# Side-chain replacements in a nanobody against a bacterial nucleotidyltransferase domain

The target was a bacterial nucleotidyltransferase domain-containing protein.

Target sequence: MLTGSDQKLILELKRRVQKAAGDRLQSLVAYGSRAWGGAGPDSDLDVAAIIQGLTPELETALQEAAYQVMWDHDFSPLISLKVFDAKNFAAFQEQGFSFYRKVAREGISL

Starting nanobody, numbered sequentially along the chain: QVQLVESGGGLVQVGGSLRLSCVVSGSDFSKAAVGWYRQAPGKRREMVADIKSDGDTKYAGSVKGRFTISRDNAKKTSYLQMNNVKPEDTGVYYCRLFSNGLYWGQGTQVTVSS

Predicted starting complex, target first:
Amino acid sequence: MLTGSDQKLILELKRRVQKAAGDRLQSLVAYGSRAWGGAGPDSDLDVAAIIQGLTPELETALQEAAYQVMWDHDFSPLISLKVFDAKNFAAFQEQGFSFYRKVAREGISL
Amino acid sequence: QVQLVESGGGLVQVGGSLRLSCVVSGSDFSKAAVGWYRQAPGKRREMVADIKSDGDTKYAGSVKGRFTISRDNAKKTSYLQMNNVKPEDTGVYYCRLFSNGLYWGQGTQVTVSS
């Protein structure tokens, strides 16, 4: 479950990701132990960003956004941001790869 | 493929000094940020210091004034200078690279003895 301190960090992450990606941001989803339970205090915040028309430059900008959020929150928790092209994500989900299906069905929309 | 190798750990007396190194390969180090973290037995991993590609730094309060993070882009290396060490500085020290994601080294042990 996401905590109150996670929520402040998540709000800032969302603002920065939205600013960088604009209309290309299809979804921003928390997954893994902090989202689904079993998180310890050292657990990373696992986040997937699903991006329409992903480019290397946009991926770099999104990763820099996550880094700045970590910097502003003294790296507690760390953010593990994975950035996916929306078309590729949908294709892997349709092909039945478990990670993509689980994130799509059970992830927490931010 | 990104690899990080920490070195320089060992036994150090209370009040002493130690310098840790993190050599990075497989990335554009000049554009990456580097962090140092530590984990003592039974405790959670905590941030010690971070240095951005532009040289801007941030320190945990517990080490400010005693530890200095630096980088040498030509050698693709980050250093953590640990001065006036205390027993609570004992732990495994990990370097972390941020370059389109997070990459971790295997850690180097620092033990502060009285």

Every structure and effect described here came from computational prediction, and none was measured.

1. The first design changed the binder's aspartate 54 to tyrosine in CDR2 and phenylalanine 98 to glutamine in CDR3. Together they were predicted to improve binding greatly. Phe98 had rested against Gln63, Glu64 and Tyr67 on a target helix. Gln98 hydrogen-bonded to both the side chain and backbone of Gln63 while lying against Tyr67 and Met70, and the binder's Ser99 and Asn100 also gained hydrogen bonds to Gln63. Neither residue at position 54 touched the target steadily. An amide probably suited this partly polar surface better than a ring, although the paired replacements could not be credited separately. This design became the running best.

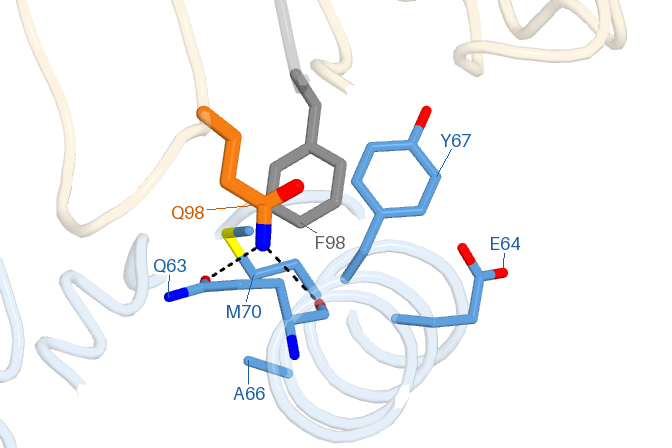
Phenylalanine 98 to glutamine near target Gln63, Tyr67 and Met70, with the old side chain gray, the new one orange and target residues blue. The close-ups each come from a single predicted structure, whose polar contacts are dashed; the text follows the consensus of the predictions, so the two can differ.

2. Changing leucine 102 to isoleucine in CDR3 gave a design that scored far below the running best. Leu102 had lain against the target's Leu78, Ile79 and Ser80, where a loop enters a strand, and its backbone had hydrogen-bonded to Ser80. Ile102 only grazed Gln63 and Ile79, and the binder's Asn100 lost its hold on target Lys82 and Val83. Branching closer to the backbone may have disturbed the fit of CDR3 along the strand. Leucine stayed.

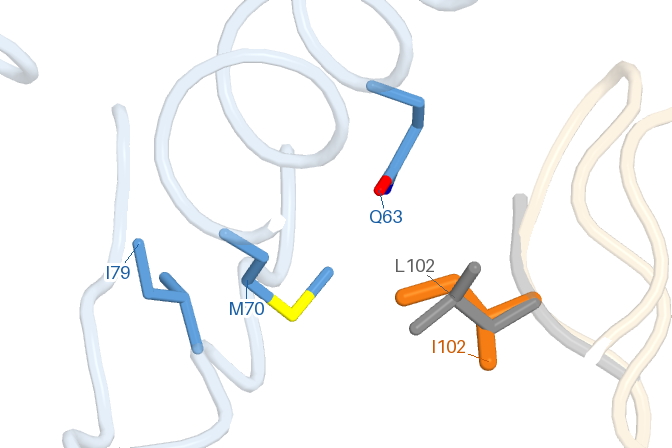
Leucine 102 to isoleucine near target Gln63, Met70 and Ile79, with the old binder laid onto the new pose.

3. The replacements lysine 58 to phenylalanine in CDR2 and serine 99 to alanine in CDR3 were expected to enhance affinity. Lys58 had touched the target's Trp71, hydrogen-bonded to its backbone and formed a salt bridge with Asp74. Phe58 exchanged those polar bonds for packing against Trp71, Asp74 and Phe75, a plausible match for an aromatic patch. Ala99 preserved the backbone hydrogen bond to target Gln63, which needed no hydroxyl. The share of each replacement was unresolved, and both were carried forward.

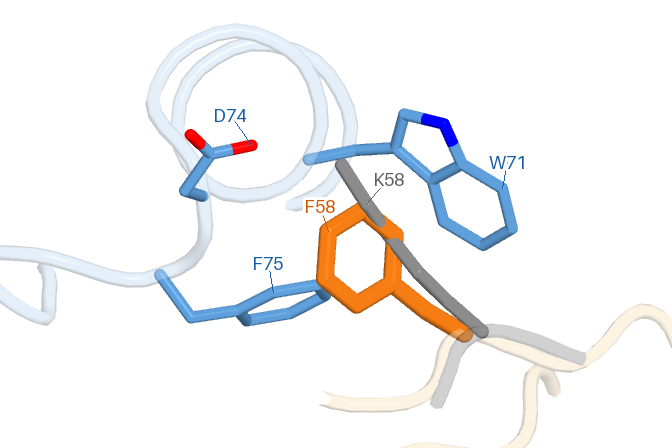
Lysine 58 to phenylalanine beside target Trp71, Asp74 and Phe75.

4. Next came asparagine 100 to tyrosine in CDR3, which was predicted to impair binding severely. Asn100 had linked the target's helix and strand, hydrogen-bonding to Gln63, Lys82 and the backbone of Val83. With tyrosine, no reliable arrangement of the complex emerged. The large ring presumably could not reproduce the bonds of a compact amide, and the replacement was dropped.

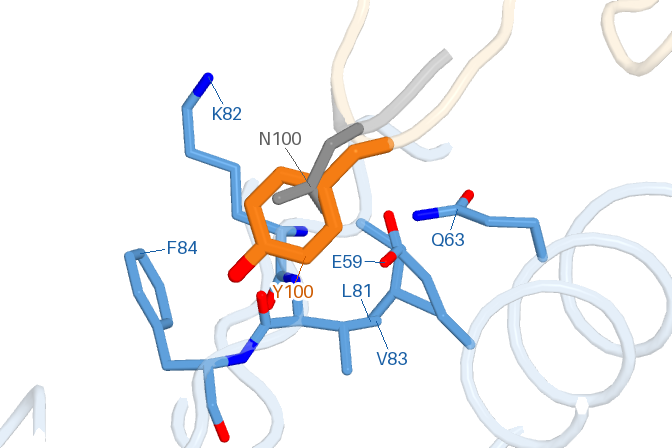
Asparagine 100 to tyrosine near target Gln63, Lys82 and Val83, with the variant laid onto the earlier design's pose.

5. With lysine 52 to leucine in CDR2, the design scored far below the running best. Lys52 had lain against the target's Tyr67 and Trp71, whereas Leu52 reached only Tyr67. The binder's Asp50 also lost contact with target Phe75, and new hydrogen bonds elsewhere did not compensate. A bulky, branched side chain may have seated CDR2 poorly against the helix. Leucine was not adopted.

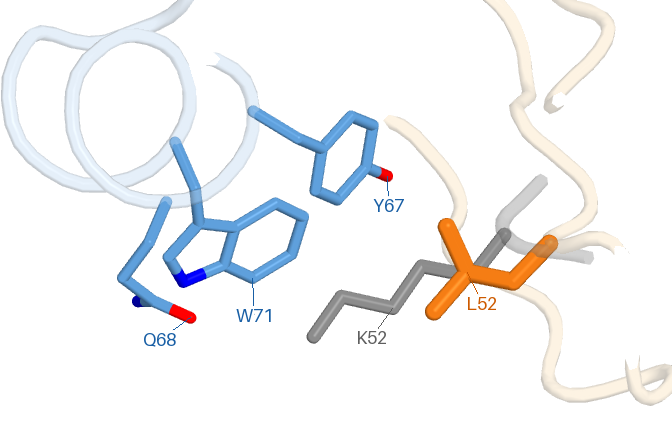
Lysine 52 to leucine beside target Tyr67, Gln68 and Trp71.

6. This design combined phenylalanine 58 to tyrosine in CDR2 with tyrosine 103 to methionine in CDR3, and predicted binding was essentially unchanged. Tyr58 kept the ring contacts with the target's Trp71, Asp74 and Phe75 and added a hydrogen bond to Asp74. Tyr103 had only brushed target Lys82, and Met103 had no steady partner. Meanwhile, the binder's framework residue Arg45 lost its hydrogen bonds to target Asp42. The added hydroxyl brought no net benefit in this pairing, and neither replacement was kept.

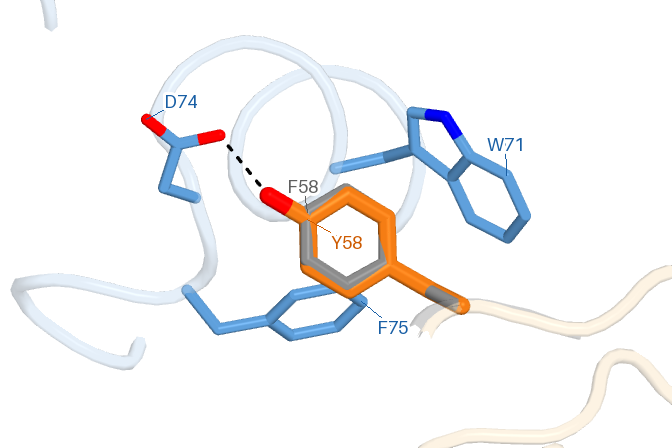
Phenylalanine 58 to tyrosine beside target Trp71, Asp74 and Phe75.

7. Replacing CDR2 residue 52, from lysine to serine, was predicted to improve binding. Ser52 gave up the contact with the target's Trp71 but stayed against Tyr67 and gained a hydrogen bond to it through the binder's backbone. Since leucine had also lost Trp71, that loss alone could not explain the result of design 5. A small side chain probably let the backbone approach Tyr67 more closely. Although the binder's Asn100 lost its backbone bond to target Lys82, this design became the running best.

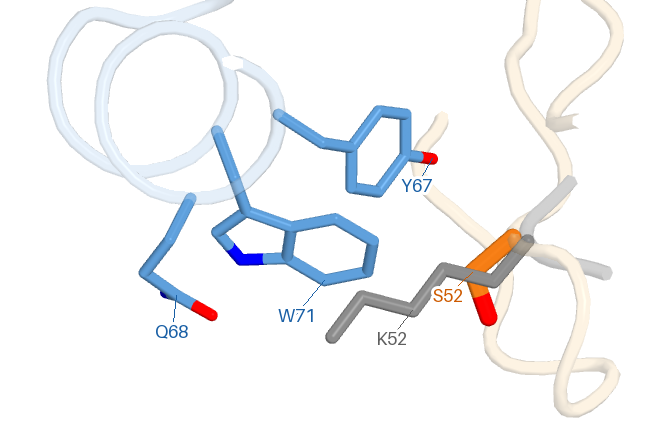
Lysine 52 to serine beside target Tyr67, Gln68 and Trp71.

8. Leucine 102 to isoleucine, now made in the design carrying Ser52, was expected to reduce affinity, though less sharply than before. This time Ile102 retained the contacts with the target's Leu78, Ile79 and Ser80, including the backbone hydrogen bond. The losses appeared at the binder's Gln98, which no longer bonded to the backbone of target Gln63 or rested on Tyr67. The altered branching seemed to unsettle another part of CDR3, so leucine again remained.

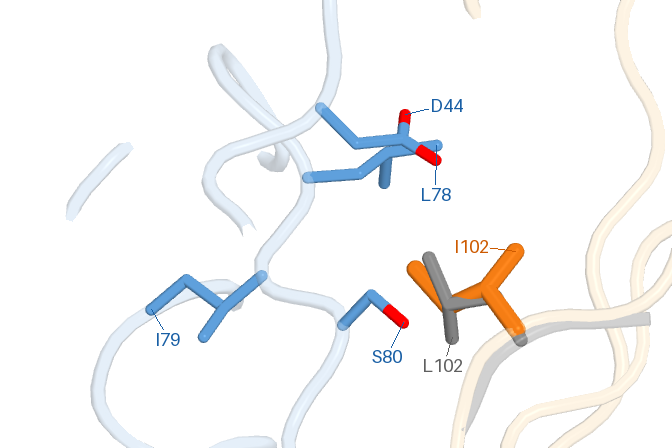
Leucine 102 to isoleucine near target Leu78, Ile79 and Ser80.

9. Shortening CDR3 residue 100, from asparagine to serine, was predicted to impair binding greatly. Ser100 hydrogen-bonded to the target's Glu59 in place of the former contacts with Gln63, Lys82 and Val83. The binder's Leu102 also lost its backbone bond to target Ser80. Polarity alone appeared insufficient, probably because spanning helix and strand required the reach of asparagine and its paired donor and acceptor. Asn100 was retained.

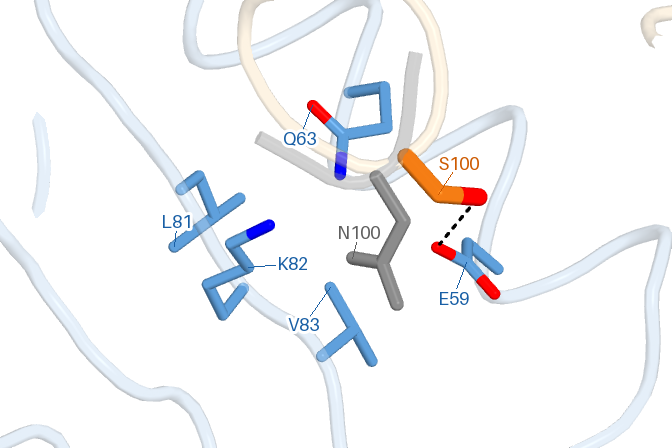
Asparagine 100 to serine among target Glu59, Gln63, Lys82 and Val83.

10. Two CDR2 replacements, serine 53 to histidine and phenylalanine 58 to lysine, gave a design that scored about level with the running best. Ser53 had scarcely reached the target's Glu64, while His53 lay against it and formed a hydrogen bond. Lys58 gave up Phe75 but recovered the salt bridge to Asp74 and the bond to the Trp71 backbone. A gain may have offset a loss, or both replacements may have been nearly neutral. The running best stood.

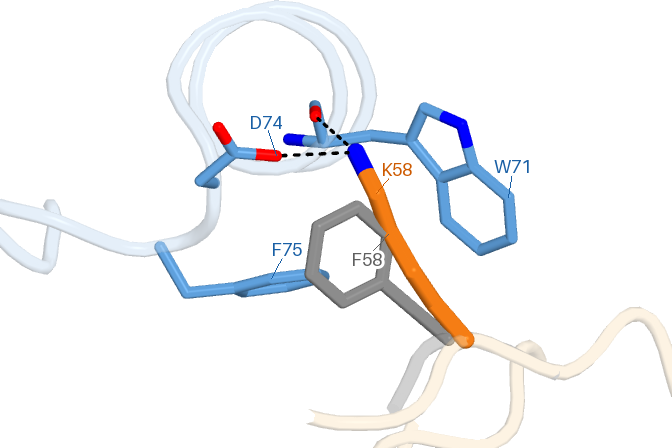
Phenylalanine 58 to lysine beside target Trp71, Asp74 and Phe75.

11. For aspartate 50 to isoleucine in CDR2, the expected reduction in affinity was large. Asp50 had hydrogen-bonded to the target's Tyr67 while touching both that residue and Phe75. The isoleucine variant could not be placed on the target with confidence. Despite the aromatic surroundings, this position apparently needed a hydrogen-bond acceptor for tyrosine, which a hydrocarbon cannot supply. Aspartate stayed.

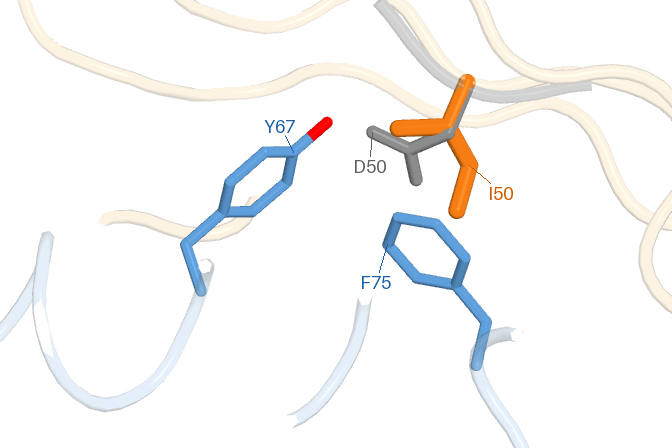
Aspartate 50 to isoleucine near target Tyr67 and Phe75, with the variant laid onto the earlier design's pose.

12. Tyrosine 54 to leucine in CDR2 left predicted binding about the same. In the running best, Tyr54 had come to rest against the target's Glu64, whereas Leu54 made no lasting contact. That packing therefore seemed to contribute little. Tyrosine was kept.

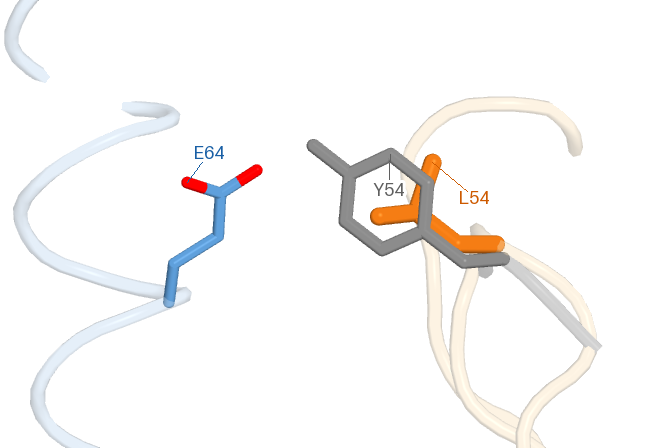
Tyrosine 54 to leucine near target Glu64.

13. A design with aspartate 50 to glutamate in CDR2 and leucine 102 to alanine in CDR3 scored roughly even with the running best. Glu50 preserved the hydrogen bond to the target's Tyr67 and the contact with Phe75, although the binder's Ser52 lost its backbone bond to Tyr67. Ala102 held on to target Ser80 but no longer reached Leu78 or Ile79. The binder's Arg96 picked up both residues and formed a salt bridge with target Asp44, perhaps compensating. In this pairing, a carboxylate at 50 and an undisturbed backbone at 102 appeared to matter more than side-chain length. Neither replacement was carried forward.

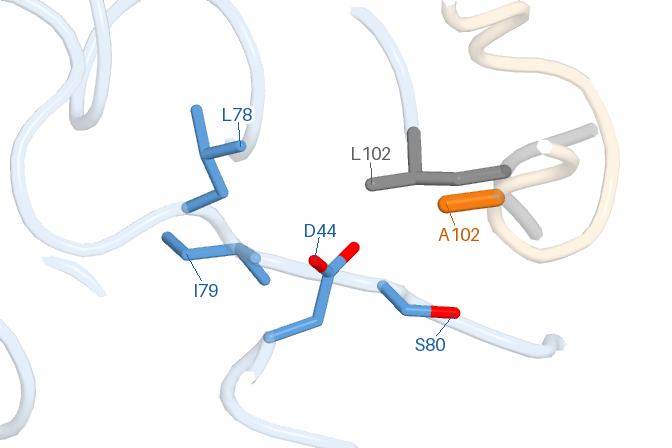
Leucine 102 to alanine near target Asp44, Leu78, Ile79 and Ser80.

14. Within CDR3, glutamine 98 to phenylalanine and asparagine 100 to leucine were together predicted to impair binding severely. Phe98 lay against the target's Gln63, Tyr67 and Met70 without a hydrogen bond, and Leu100 touched only Glu59. Backbone bonds from the binder's Ser52, Ala99 and Gly101 to target Tyr67, Gln63 and Leu81, respectively, also disappeared. Removing both amides probably undid the polar network that positioned the loop, though their separate effects were unknown. The pair was discarded.

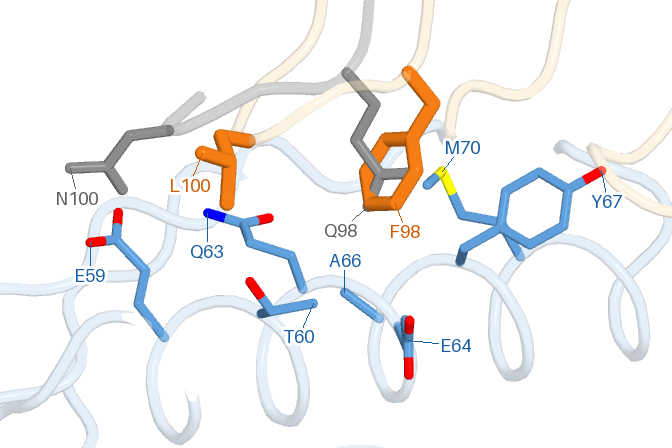
Glutamine 98 to phenylalanine and asparagine 100 to leucine near target Glu59, Gln63, Tyr67 and Met70.

15. Aspartate 50 to tyrosine in CDR2, combined with glycine 101 to serine in CDR3, scored far below the running best. No dependable model of the complex was obtained. Asp50 had bonded to the target's Tyr67, and Gly101 had paired backbone to backbone with Leu81 on the target strand. Losing the carboxylate, crowding the strand or both could have been responsible. Neither replacement was retained.

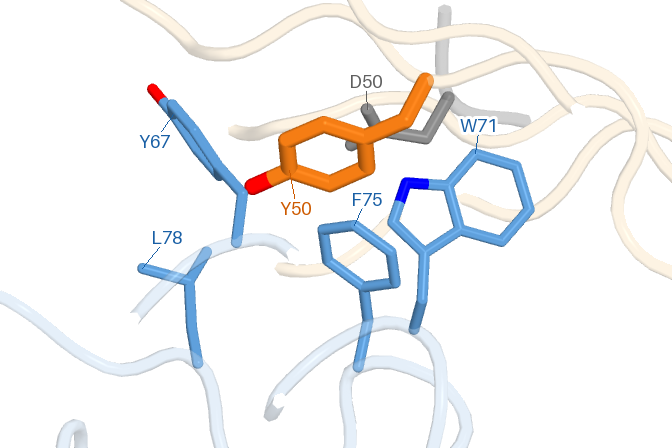
Aspartate 50 to tyrosine near target Tyr67, Trp71, Phe75 and Leu78.

16. The replacements tyrosine 54 to aspartate in CDR2 and glycine 101 to isoleucine in CDR3 were expected to reduce affinity greatly. The position of the binder was again uncertain. Asp54 would have put a negative charge near the target's Glu64, but the starting design had carried it and still formed an interface. Added bulk at 101, where the backbone met target Leu81, was the likelier cause, although it was not tested alone. The running best was unchanged.

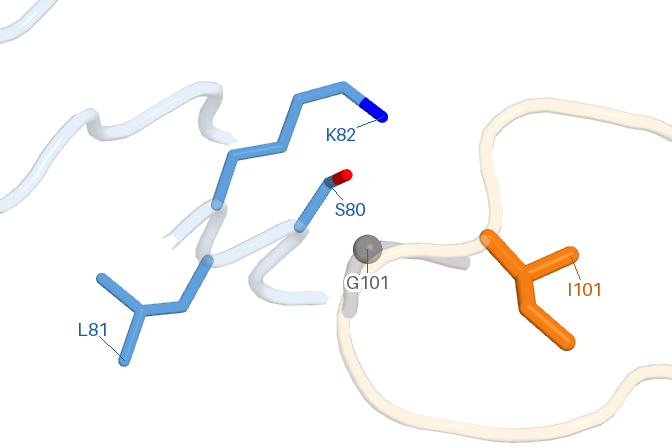
Glycine 101 to isoleucine near target Ser80, Leu81 and Lys82, with the variant laid onto the earlier design's pose.

The best design overall was design 7, which carried Ser52, Tyr54, Phe58, Gln98 and Ala99. It scored far above the starting nanobody, and its interface was predicted with confidence.

Final sequence: QVQLVESGGGLVQVGGSLRLSCVVSGSDFSKAAVGWYRQAPGKRREMVADISSYGDTFYAGSVKGRFTISRDNAKKTSYLQMNNVKPEDTGVYYCRLQANGLYWGQGTQVTVSS

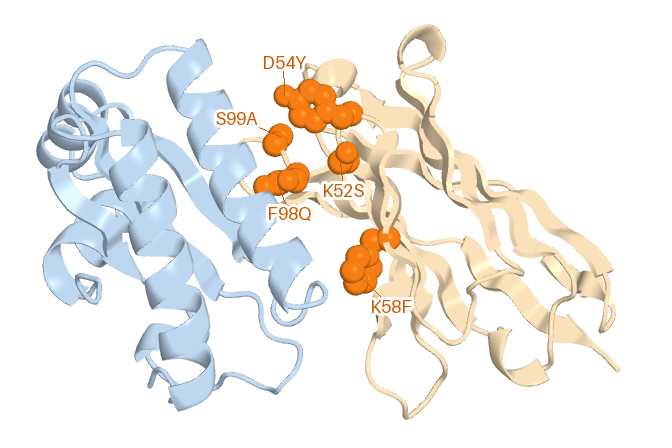
The whole final complex, with the target pale blue, the binder pale orange and the side chains that differ from the start shown as orange spheres.

The predictions favored a CDR3 that joined the target's helix at Gln63 to its strand from Ile79 to Val83 through hydrogen bonds. Asparagine was the clear preference at binder position 100, accompanied by glutamine at 98, glycine at 101 and leucine at 102. At the target's aromatic patch of Tyr67, Trp71 and Phe75, they favored a carboxylate at binder position 50 and a small serine at 52. Position 58 accommodated an aromatic ring or lysine in the combinations tried, and position 54 accepted tyrosine or leucine. Binder framework residues completed the interface at target Pro41, Asp42, Phe75 and Leu78, but were not varied. The replacements to avoid, by these predictions, were isoleucine at 50 or 102, leucine at 52, any of the tested substitutes for Asn100 and, less certainly, any side chain at 101.